User: Here is the target, a DUF4240 domain-containing protein: MDETEFWEHVDAAREAAAGDPDEQADVLVERLTRLDPEAVTYFARHFEVRYRRAFQWDLWAAAWILLDGVSDDAFDAFRCWLIGQGRHVFEGAAHDADALAELLEDFDEELDGEAEDLGFAADEAYEQLTGGELPELGLPERSSDPAGAPLDLEDDTALAERLPRLWDRFRG

And here is the starting design, a 71-residue minibinder: GRPLTEKEQHRLEYIAFMGRRHEYFRAKAAELEASGGPEEDLERARRKAATARDLHERHVENYPELVRSLQ

Co-folded model of the target and the binder:
Amino acid sequence: MDETEFWEHVDAAREAAAGDPDEQADVLVERLTRLDPEAVTYFARHFEVRYRRAFQWDLWAAAWILLDGVSDDAFDAFRCWLIGQGRHVFEGAAHDADALAELLEDFDEELDGEAEDLGFAADEAYEQLTGGELPELGLPERSSDPAGAPLDLEDDTALAERLPRLWDRFRG
Amino acid sequence: GRPLTEKEQHRLEYIAFMGRRHEYFRAKAAELEASGGPEEDLERARRKAATARDLHERHVENYPELVRSLQ
């Protein structure tokens, strides 16, 4: 499975779910259970690489603005949700978190922004297919620190200076 | 003990996730039942809750030493 196939599965599941993240995860598991177990492991690897790339101070600040504060667990779920939005939104936000102000057509803080289930879709599918656990992905150890320049996420002035377009749209 | 490997850490995260998924869908099923929601949605929520519960129990049973390391 190459990156194009990875995004095709993510997008097909999102479209079938009509933007409901719980439904997207369910459809994604169903799609993955139709693949060979090896293909499911490559999907998991593609997901993990993006999940790690999204571990950034700027994206944490974006999650804080969009969700009016986030716990560490909620930021983990936000990164899964961001991948679920597809290649265009994910790559744009990973490059420039403030671009979410334009990349997101809408955002409902009660329905959007957290999709933990997407992060375990490959584990669930692999176990359904094989009765065993998803194998090691062959990746280096996760970084313990977010990329980029740290900021005080509880400081509204710092948030507005770091992500001015996103701040103006959602908090301003 | 020693620090957990990345595989052991992921396994613990997956076990915890299945527990949260069980609670989420159990609560969703209760809400749908109480509000008279669509029968298909209620049955799906109940099925997902049962699947998550069974997976959670299986992994807890299979990795008792790893689960005890959380305590």

How does it sit?

Expert: Two binder helices lie against a largely helical, acidic surface. On the first, His10, Tyr14 and Phe17 gather around target Phe120, while Arg11, Arg20, Arg21 and Lys28 form salt bridges. On the second, Lys48 pairs with target Glu23 and Asp26, and Leu55, Arg58 and His59 meet target Glu127. All structures and binding outcomes here are computed predictions, with nothing measured experimentally.

User: Could isoleucine in place of Glu6 cost the binder some grip?

Expert: Yes, the predicted grip loosens. Early in the first helix, Glu6 rests against target Glu141 and hydrogen-bonds to the backbone of target Arg142. Isoleucine's side chain cannot make that bond, which may be why its design has no dependable placement. We keep the starting design as the working design.

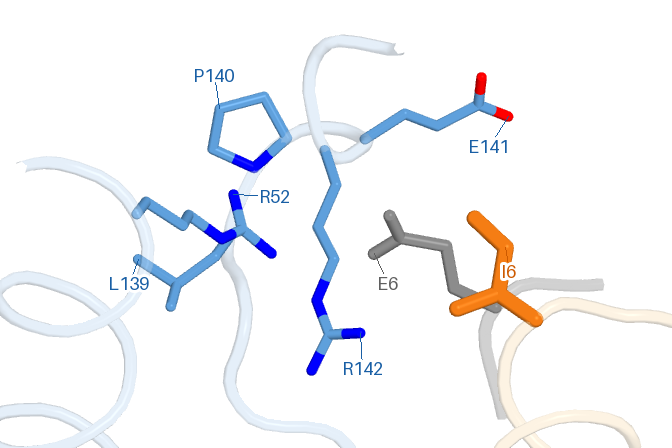
Isoleucine in place of Glu6 near target Glu141 and Arg142, with the old side chain gray, the new orange and target residues blue. The close-ups each come from a single predicted structure, whose polar contacts are dashed; the text counts only contacts that most of the models share.

User: True or false: lysine in place of both Arg11 and Tyr14, with histidine in place of Arg20, would cost some binding.

Expert: True, predicted binding drops. These first-helix arginines pair with target Glu133 and Glu116, respectively, while Tyr14 touches target Phe120 and Asp123 and hydrogen-bonds to target Glu127. The new arrangement is uncertain, and no single substitution can be blamed. None is kept.

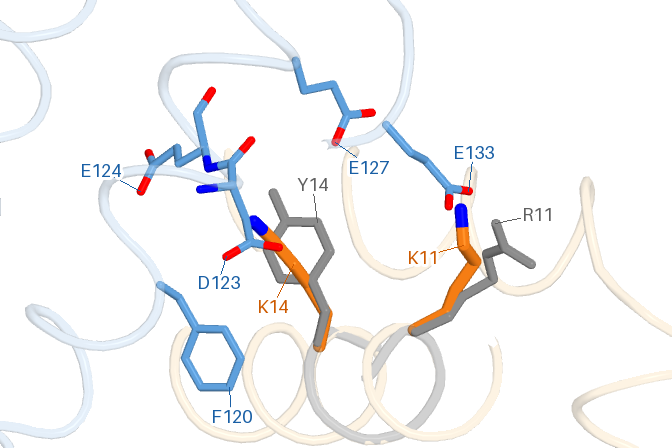
Lysines in place of Arg11 and Tyr14, overlaid on the earlier pose near target Phe120, Glu127 and Glu133.

User: What happens to binding with alanine in place of Glu33?

Expert: It is predicted to stay roughly unchanged. Neither side chain at this first-helix position keeps in touch with the target, so Glu33 stays.

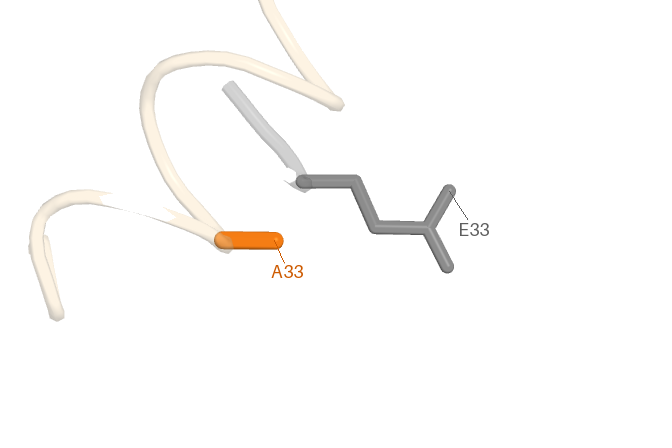
Alanine in place of Glu33, with no target residue close enough to draw.

User: What happens to affinity with tyrosine in place of Phe17 and phenylalanine in place of both Met18 and His22?

Expert: Predicted affinity rises. In the first helix, Tyr17 preserves the old ring's contacts with target Glu116, Asp117 and Phe120, and its hydroxyl allows hydrogen bonds to target Asp117 and Glu124. Phe18 grazes target Glu124, which Met18 does not, and position 22 has no lasting contact either way. Arg58 stops resting against target Glu127. The hydrogen bonds plausibly help, but credit belongs to the trio, which enters the working design.

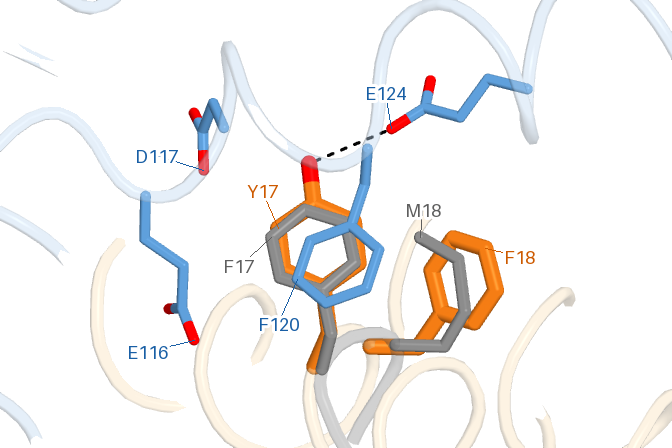
Tyrosine in place of Phe17 and phenylalanine in place of Met18, near target Asp117, Phe120 and Glu124.

User: Does serine in place of Lys48 push affinity up or down?

Expert: Down, by prediction. Lys48 now bridges from the second helix to target Asp26. Serine is short and neutral, so probably cannot replace that link, and the binder's position becomes unclear. Lys48 stays.

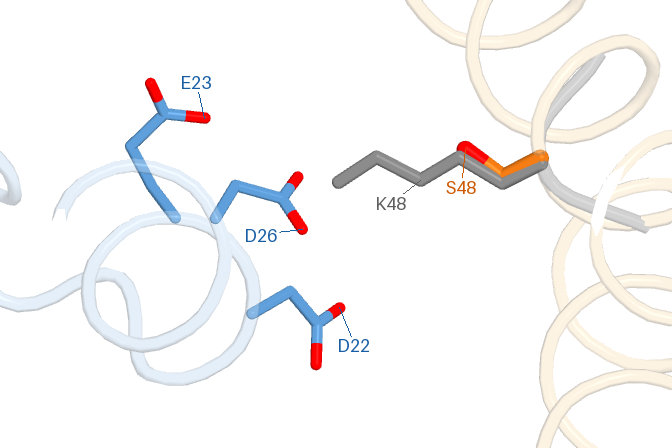
Serine in place of Lys48, overlaid on the earlier pose near target Glu23 and Asp26.

User: Say whether asparagine in place of Arg21 hurts or helps.

Expert: It hurts predicted binding badly. From the first helix, Arg21 forms salt bridges with target Asp26 and Glu124. Asparagine lacks the reach and charge, which may explain why no reliable binding arrangement emerges. Arg21 stays.

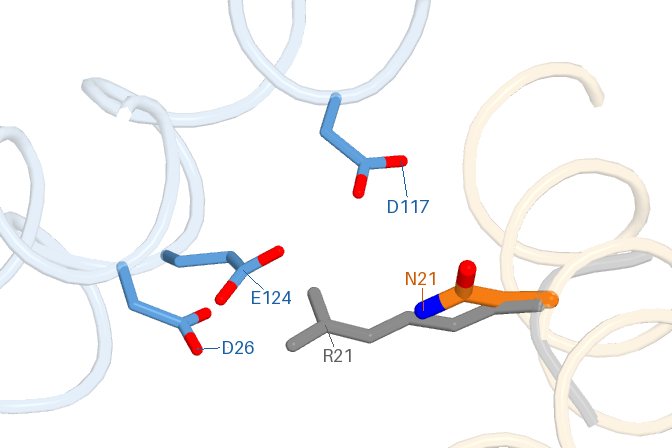
Asparagine in place of Arg21, overlaid on the earlier pose near target Asp26 and Glu124.

User: Could lysine in place of Tyr17 weaken the grip?

Expert: Yes, the modelled grip loosens sharply, and the binder's placement is doubtful. Even among acids, a positive charge seems a poor trade for a ring against target Phe120 and hydrogen bonds to target Asp117 and Glu124. Tyr17 stays.

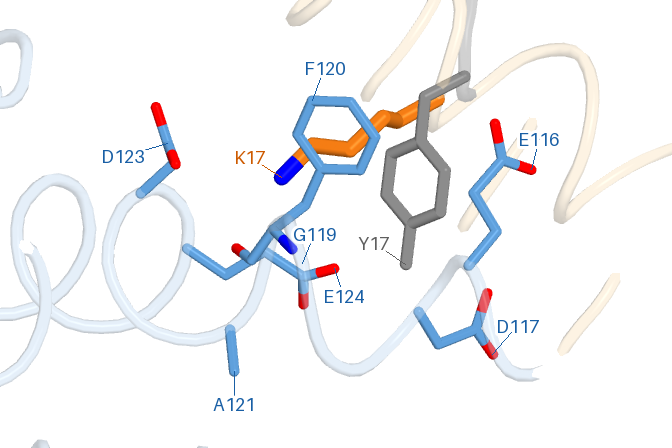
Lysine in place of Tyr17, overlaid on the earlier pose near target Asp117, Phe120 and Glu124.

User: True or false: tyrosine in place of Glu6 would cost some binding.

Expert: True, predicted binding weakens, with no trustworthy pose. Glu6 sits against the like charge of target Glu141, so removing it might seem helpful. Yet both neutral replacements fare worse, and the contacts don't settle why. Glu6 stays.

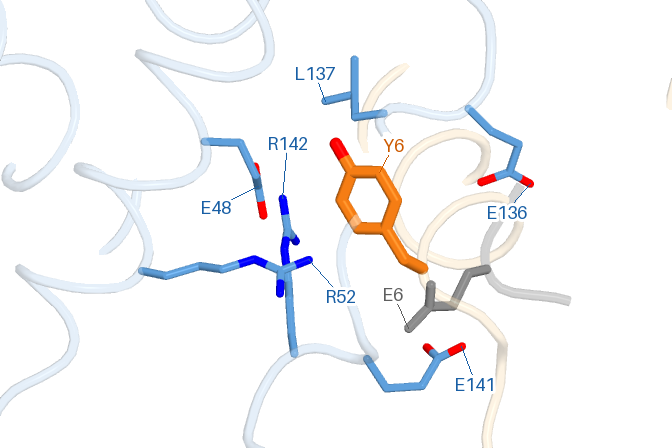
Tyrosine in place of Glu6, near target Glu141 and Arg142.

User: What happens to binding with histidine in place of Arg21?

Expert: It gets much weaker in the prediction, and the docking is uncertain. Histidine is shorter and mostly uncharged, so like asparagine it probably cannot bridge target Asp26 and Glu124. Arg21 stays.

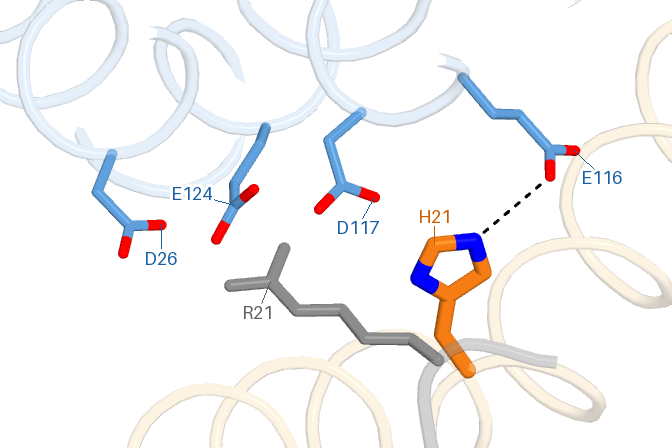
Histidine in place of Arg21, near target Asp26 and Glu124.

User: What happens to affinity when arginine is introduced in place of Glu13?

Expert: Predicted affinity rises. Glu13, in the first helix, only skims target Phe120 and Arg142, whereas arginine lies against that Phe120 ring, and its charge presumably suits the acidic surroundings. The binder also shifts. Arg20 gains a salt bridge to target Asp117, Tyr17 leans on target Glu124 instead of Glu116, Tyr24 moves its hydrogen bond from target Asp22 to Glu23, and Lys28 releases target Asp22. Arg13 joins the working design.

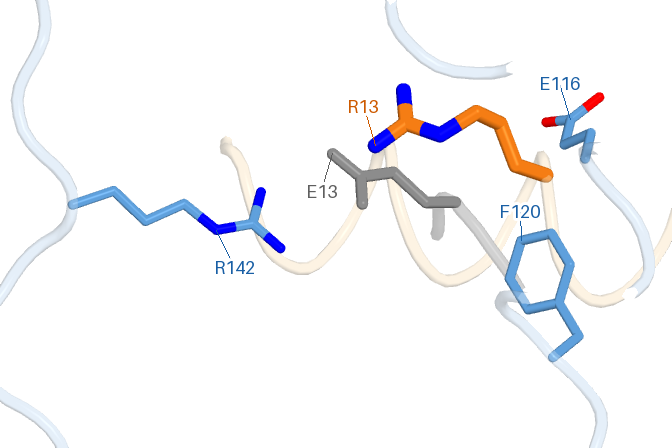
Arginine in place of Glu13, near target Glu116, Phe120 and Arg142.

User: Do tyrosine in place of Arg13, valine in place of Thr51 and methionine in place of Leu55 push affinity up or down?

Expert: Far down, by prediction. Arg13 contacts target Phe120, while on the second helix Thr51 brushes target Gln128 and Leu55 meets target Glu127. The replacements leave the fit unresolved, and their effects cannot be separated here. All are dropped.

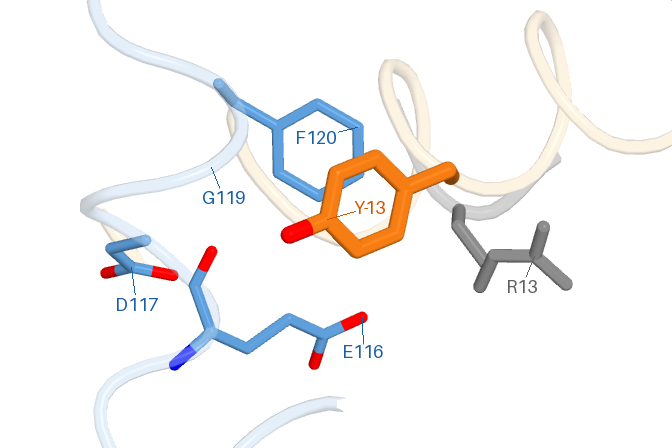
Tyrosine in place of Arg13, overlaid on the earlier pose near target Asp117 and Phe120.

User: Say whether valine in place of Lys28 hurts or helps.

Expert: It hurts predicted binding. Lys28, late in the first helix, now pairs with target Glu23, while valine holds on to nothing across the interface. A new contact between Thr51 and target Gln128 apparently cannot compensate. Lys28 stays.

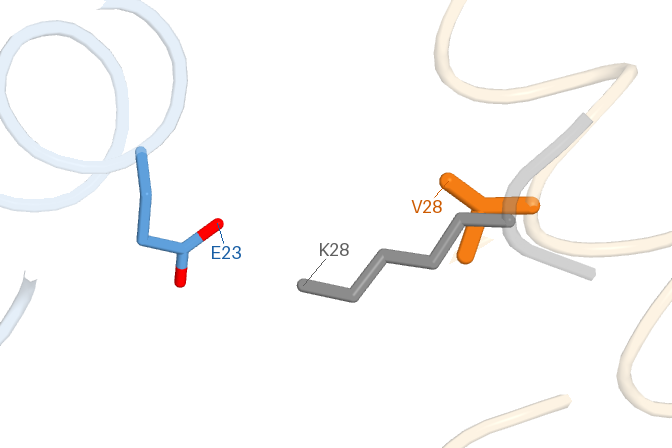
Valine in place of Lys28, near target Glu23.

User: Could asparagine in place of Arg20 cost some grip?

Expert: Yes, the expected grip loosens. Arg20 bridges to target Glu116 and Asp117, and asparagine keeps neither contact. Those adjacent acids seem to want a long, positive partner, so Arg20 stays.

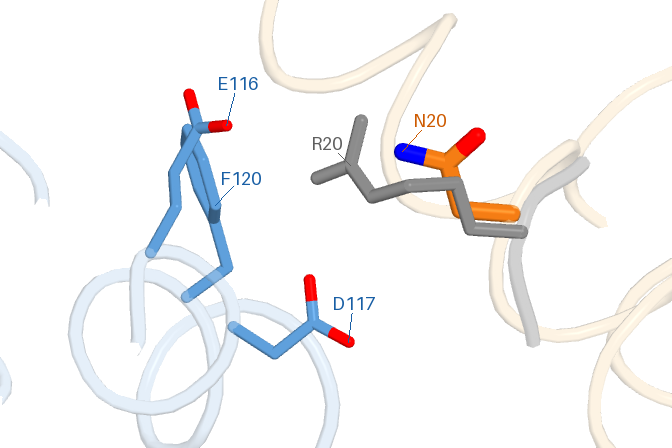
Asparagine in place of Arg20, near target Glu116 and Asp117.

User: True or false: isoleucine in place of Val60 would cost some binding.

Expert: False, it gains predicted binding. Neither residue at this second-helix position consistently reaches the target, so the contacts don't explain the gain. Ile60 joins the working design.

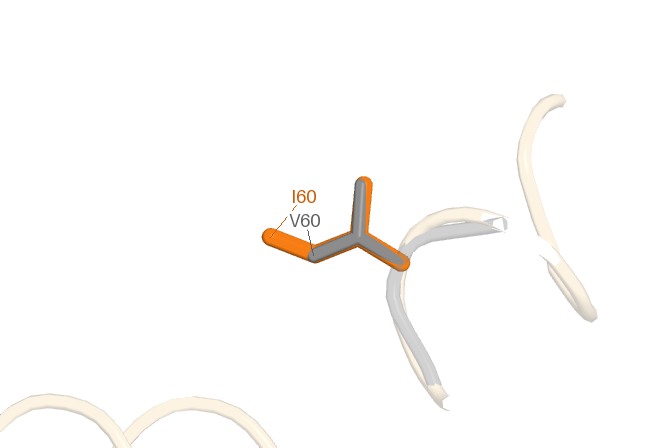
Isoleucine in place of Val60, with no target residue close enough to draw.

User: What happens to binding with glutamine in place of Lys48?

Expert: Predicted binding gets much weaker. Lys48 now forms salt bridges with target Asp26 and Glu30, while glutamine merely grazes the former. Elsewhere, Arg13 gains a bridge to target Asp73 and His59 contacts target Glu133, but His10 loses its hydrogen bond to target Asp123. Both serine and the longer glutamine fall short, suggesting that charge matters here. Lys48 stays.

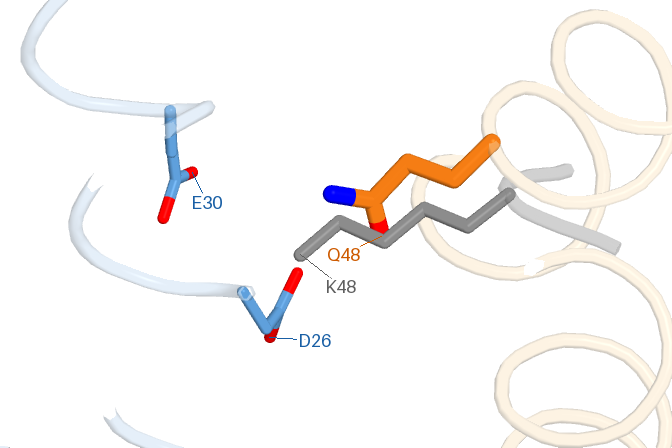
Glutamine in place of Lys48, near target Asp26 and Glu30.

User: What happens to affinity with lysine in place of Arg58?

Expert: Computed affinity rises. Lysine preserves the second helix's salt bridge to target Glu127 and adds a hydrogen bond to the backbone of target Gly131. Its compact charged tip may fit better beside that loop. Lys58 joins the working design.

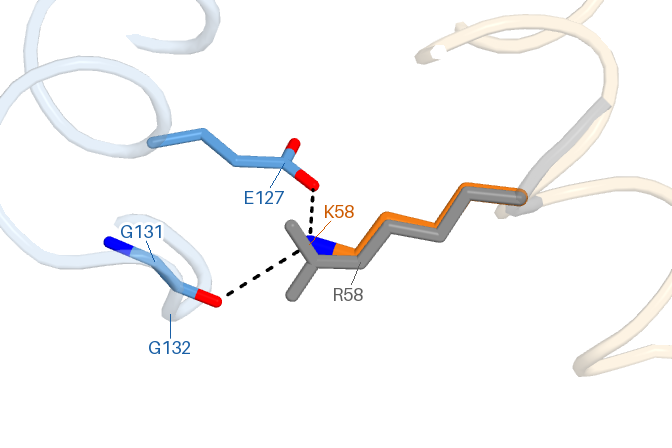
Lysine in place of Arg58, near target Glu127 and Gly131.

User: Does methionine in place of Leu55, alone, push affinity up or down?

Expert: Down, in the prediction. Branched leucine sits against target Glu127, while the more flexible methionine hardly meets it. The binder shifts, bringing Arg13 near the like charge of target Arg142 and breaking Arg20's bridge to target Asp117. Leucine's shape may help hold the alignment, so it stays.

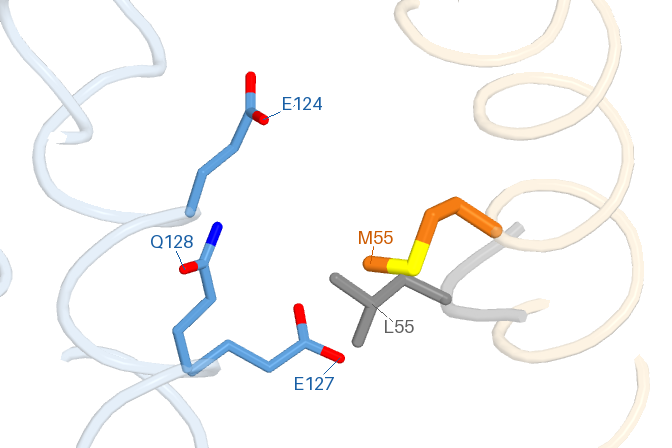
Methionine in place of Leu55, near target Glu124, Glu127 and Gln128.

User: Say whether asparagine in place of Lys58 hurts or helps.

Expert: It hurts predicted binding greatly. Both the bridge to target Glu127 and the bond to target Gly131 disappear, probably because asparagine lacks the length and charge that lysine and arginine share. Lys58 stays.

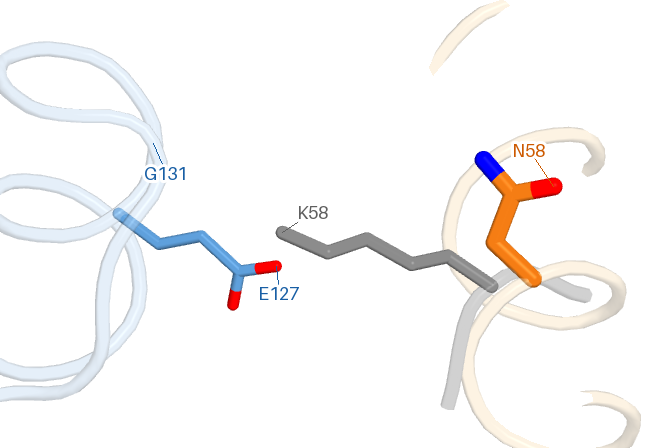
Asparagine in place of Lys58, near target Glu127 and Gly131.

User: Which design comes out best, and what does this target want?

Expert: The working design, carrying Arg13, Tyr17, Phe18, Phe22, Lys58 and Ile60, has a well-defined modelled interface and is predicted to bind far better than the start: GRPLTEKEQHRLRYIAYFGRRFEYFRAKAAELEASGGPEEDLERARRKAATARDLHEKHIENYPELVRSLQ

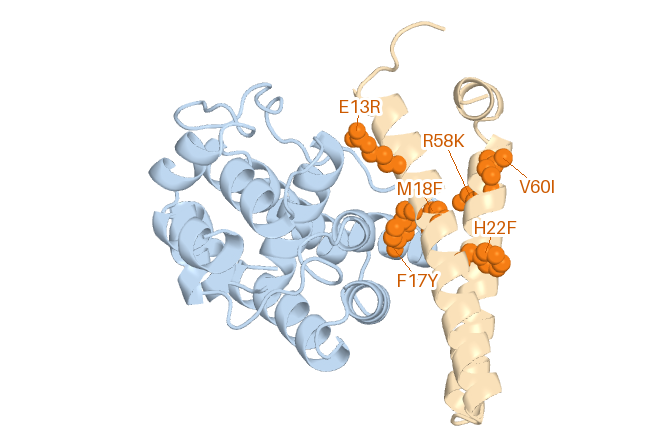
The final complex, with the target pale blue, the binder pale orange and side chains that differ from the start as orange spheres.

The predictions favor long, positive side chains facing the target's acids: Arg20 at target Glu116 and Asp117, Arg21 at target Asp26, Lys28 at target Glu23, Lys48 at target Asp26 and Glu30, and Lys58 at target Glu127. Around target Phe120, they favor rings with hydrogen-bonding groups, as in His10, Tyr14 and Tyr17, alongside Arg13, which also reaches target Asp73. The evidence is more direct for Tyr17 and Arg13, since Tyr14 changes only in a group and His10 never does. Leucine suits position 55, while the preferences for Glu6 and Ile60 remain unexplained.

By these predictions, avoid neutral replacements for those five salt-bridging residues, especially at binder positions 21, 48 and 58, and avoid trading Tyr17's ring for lysine's charge.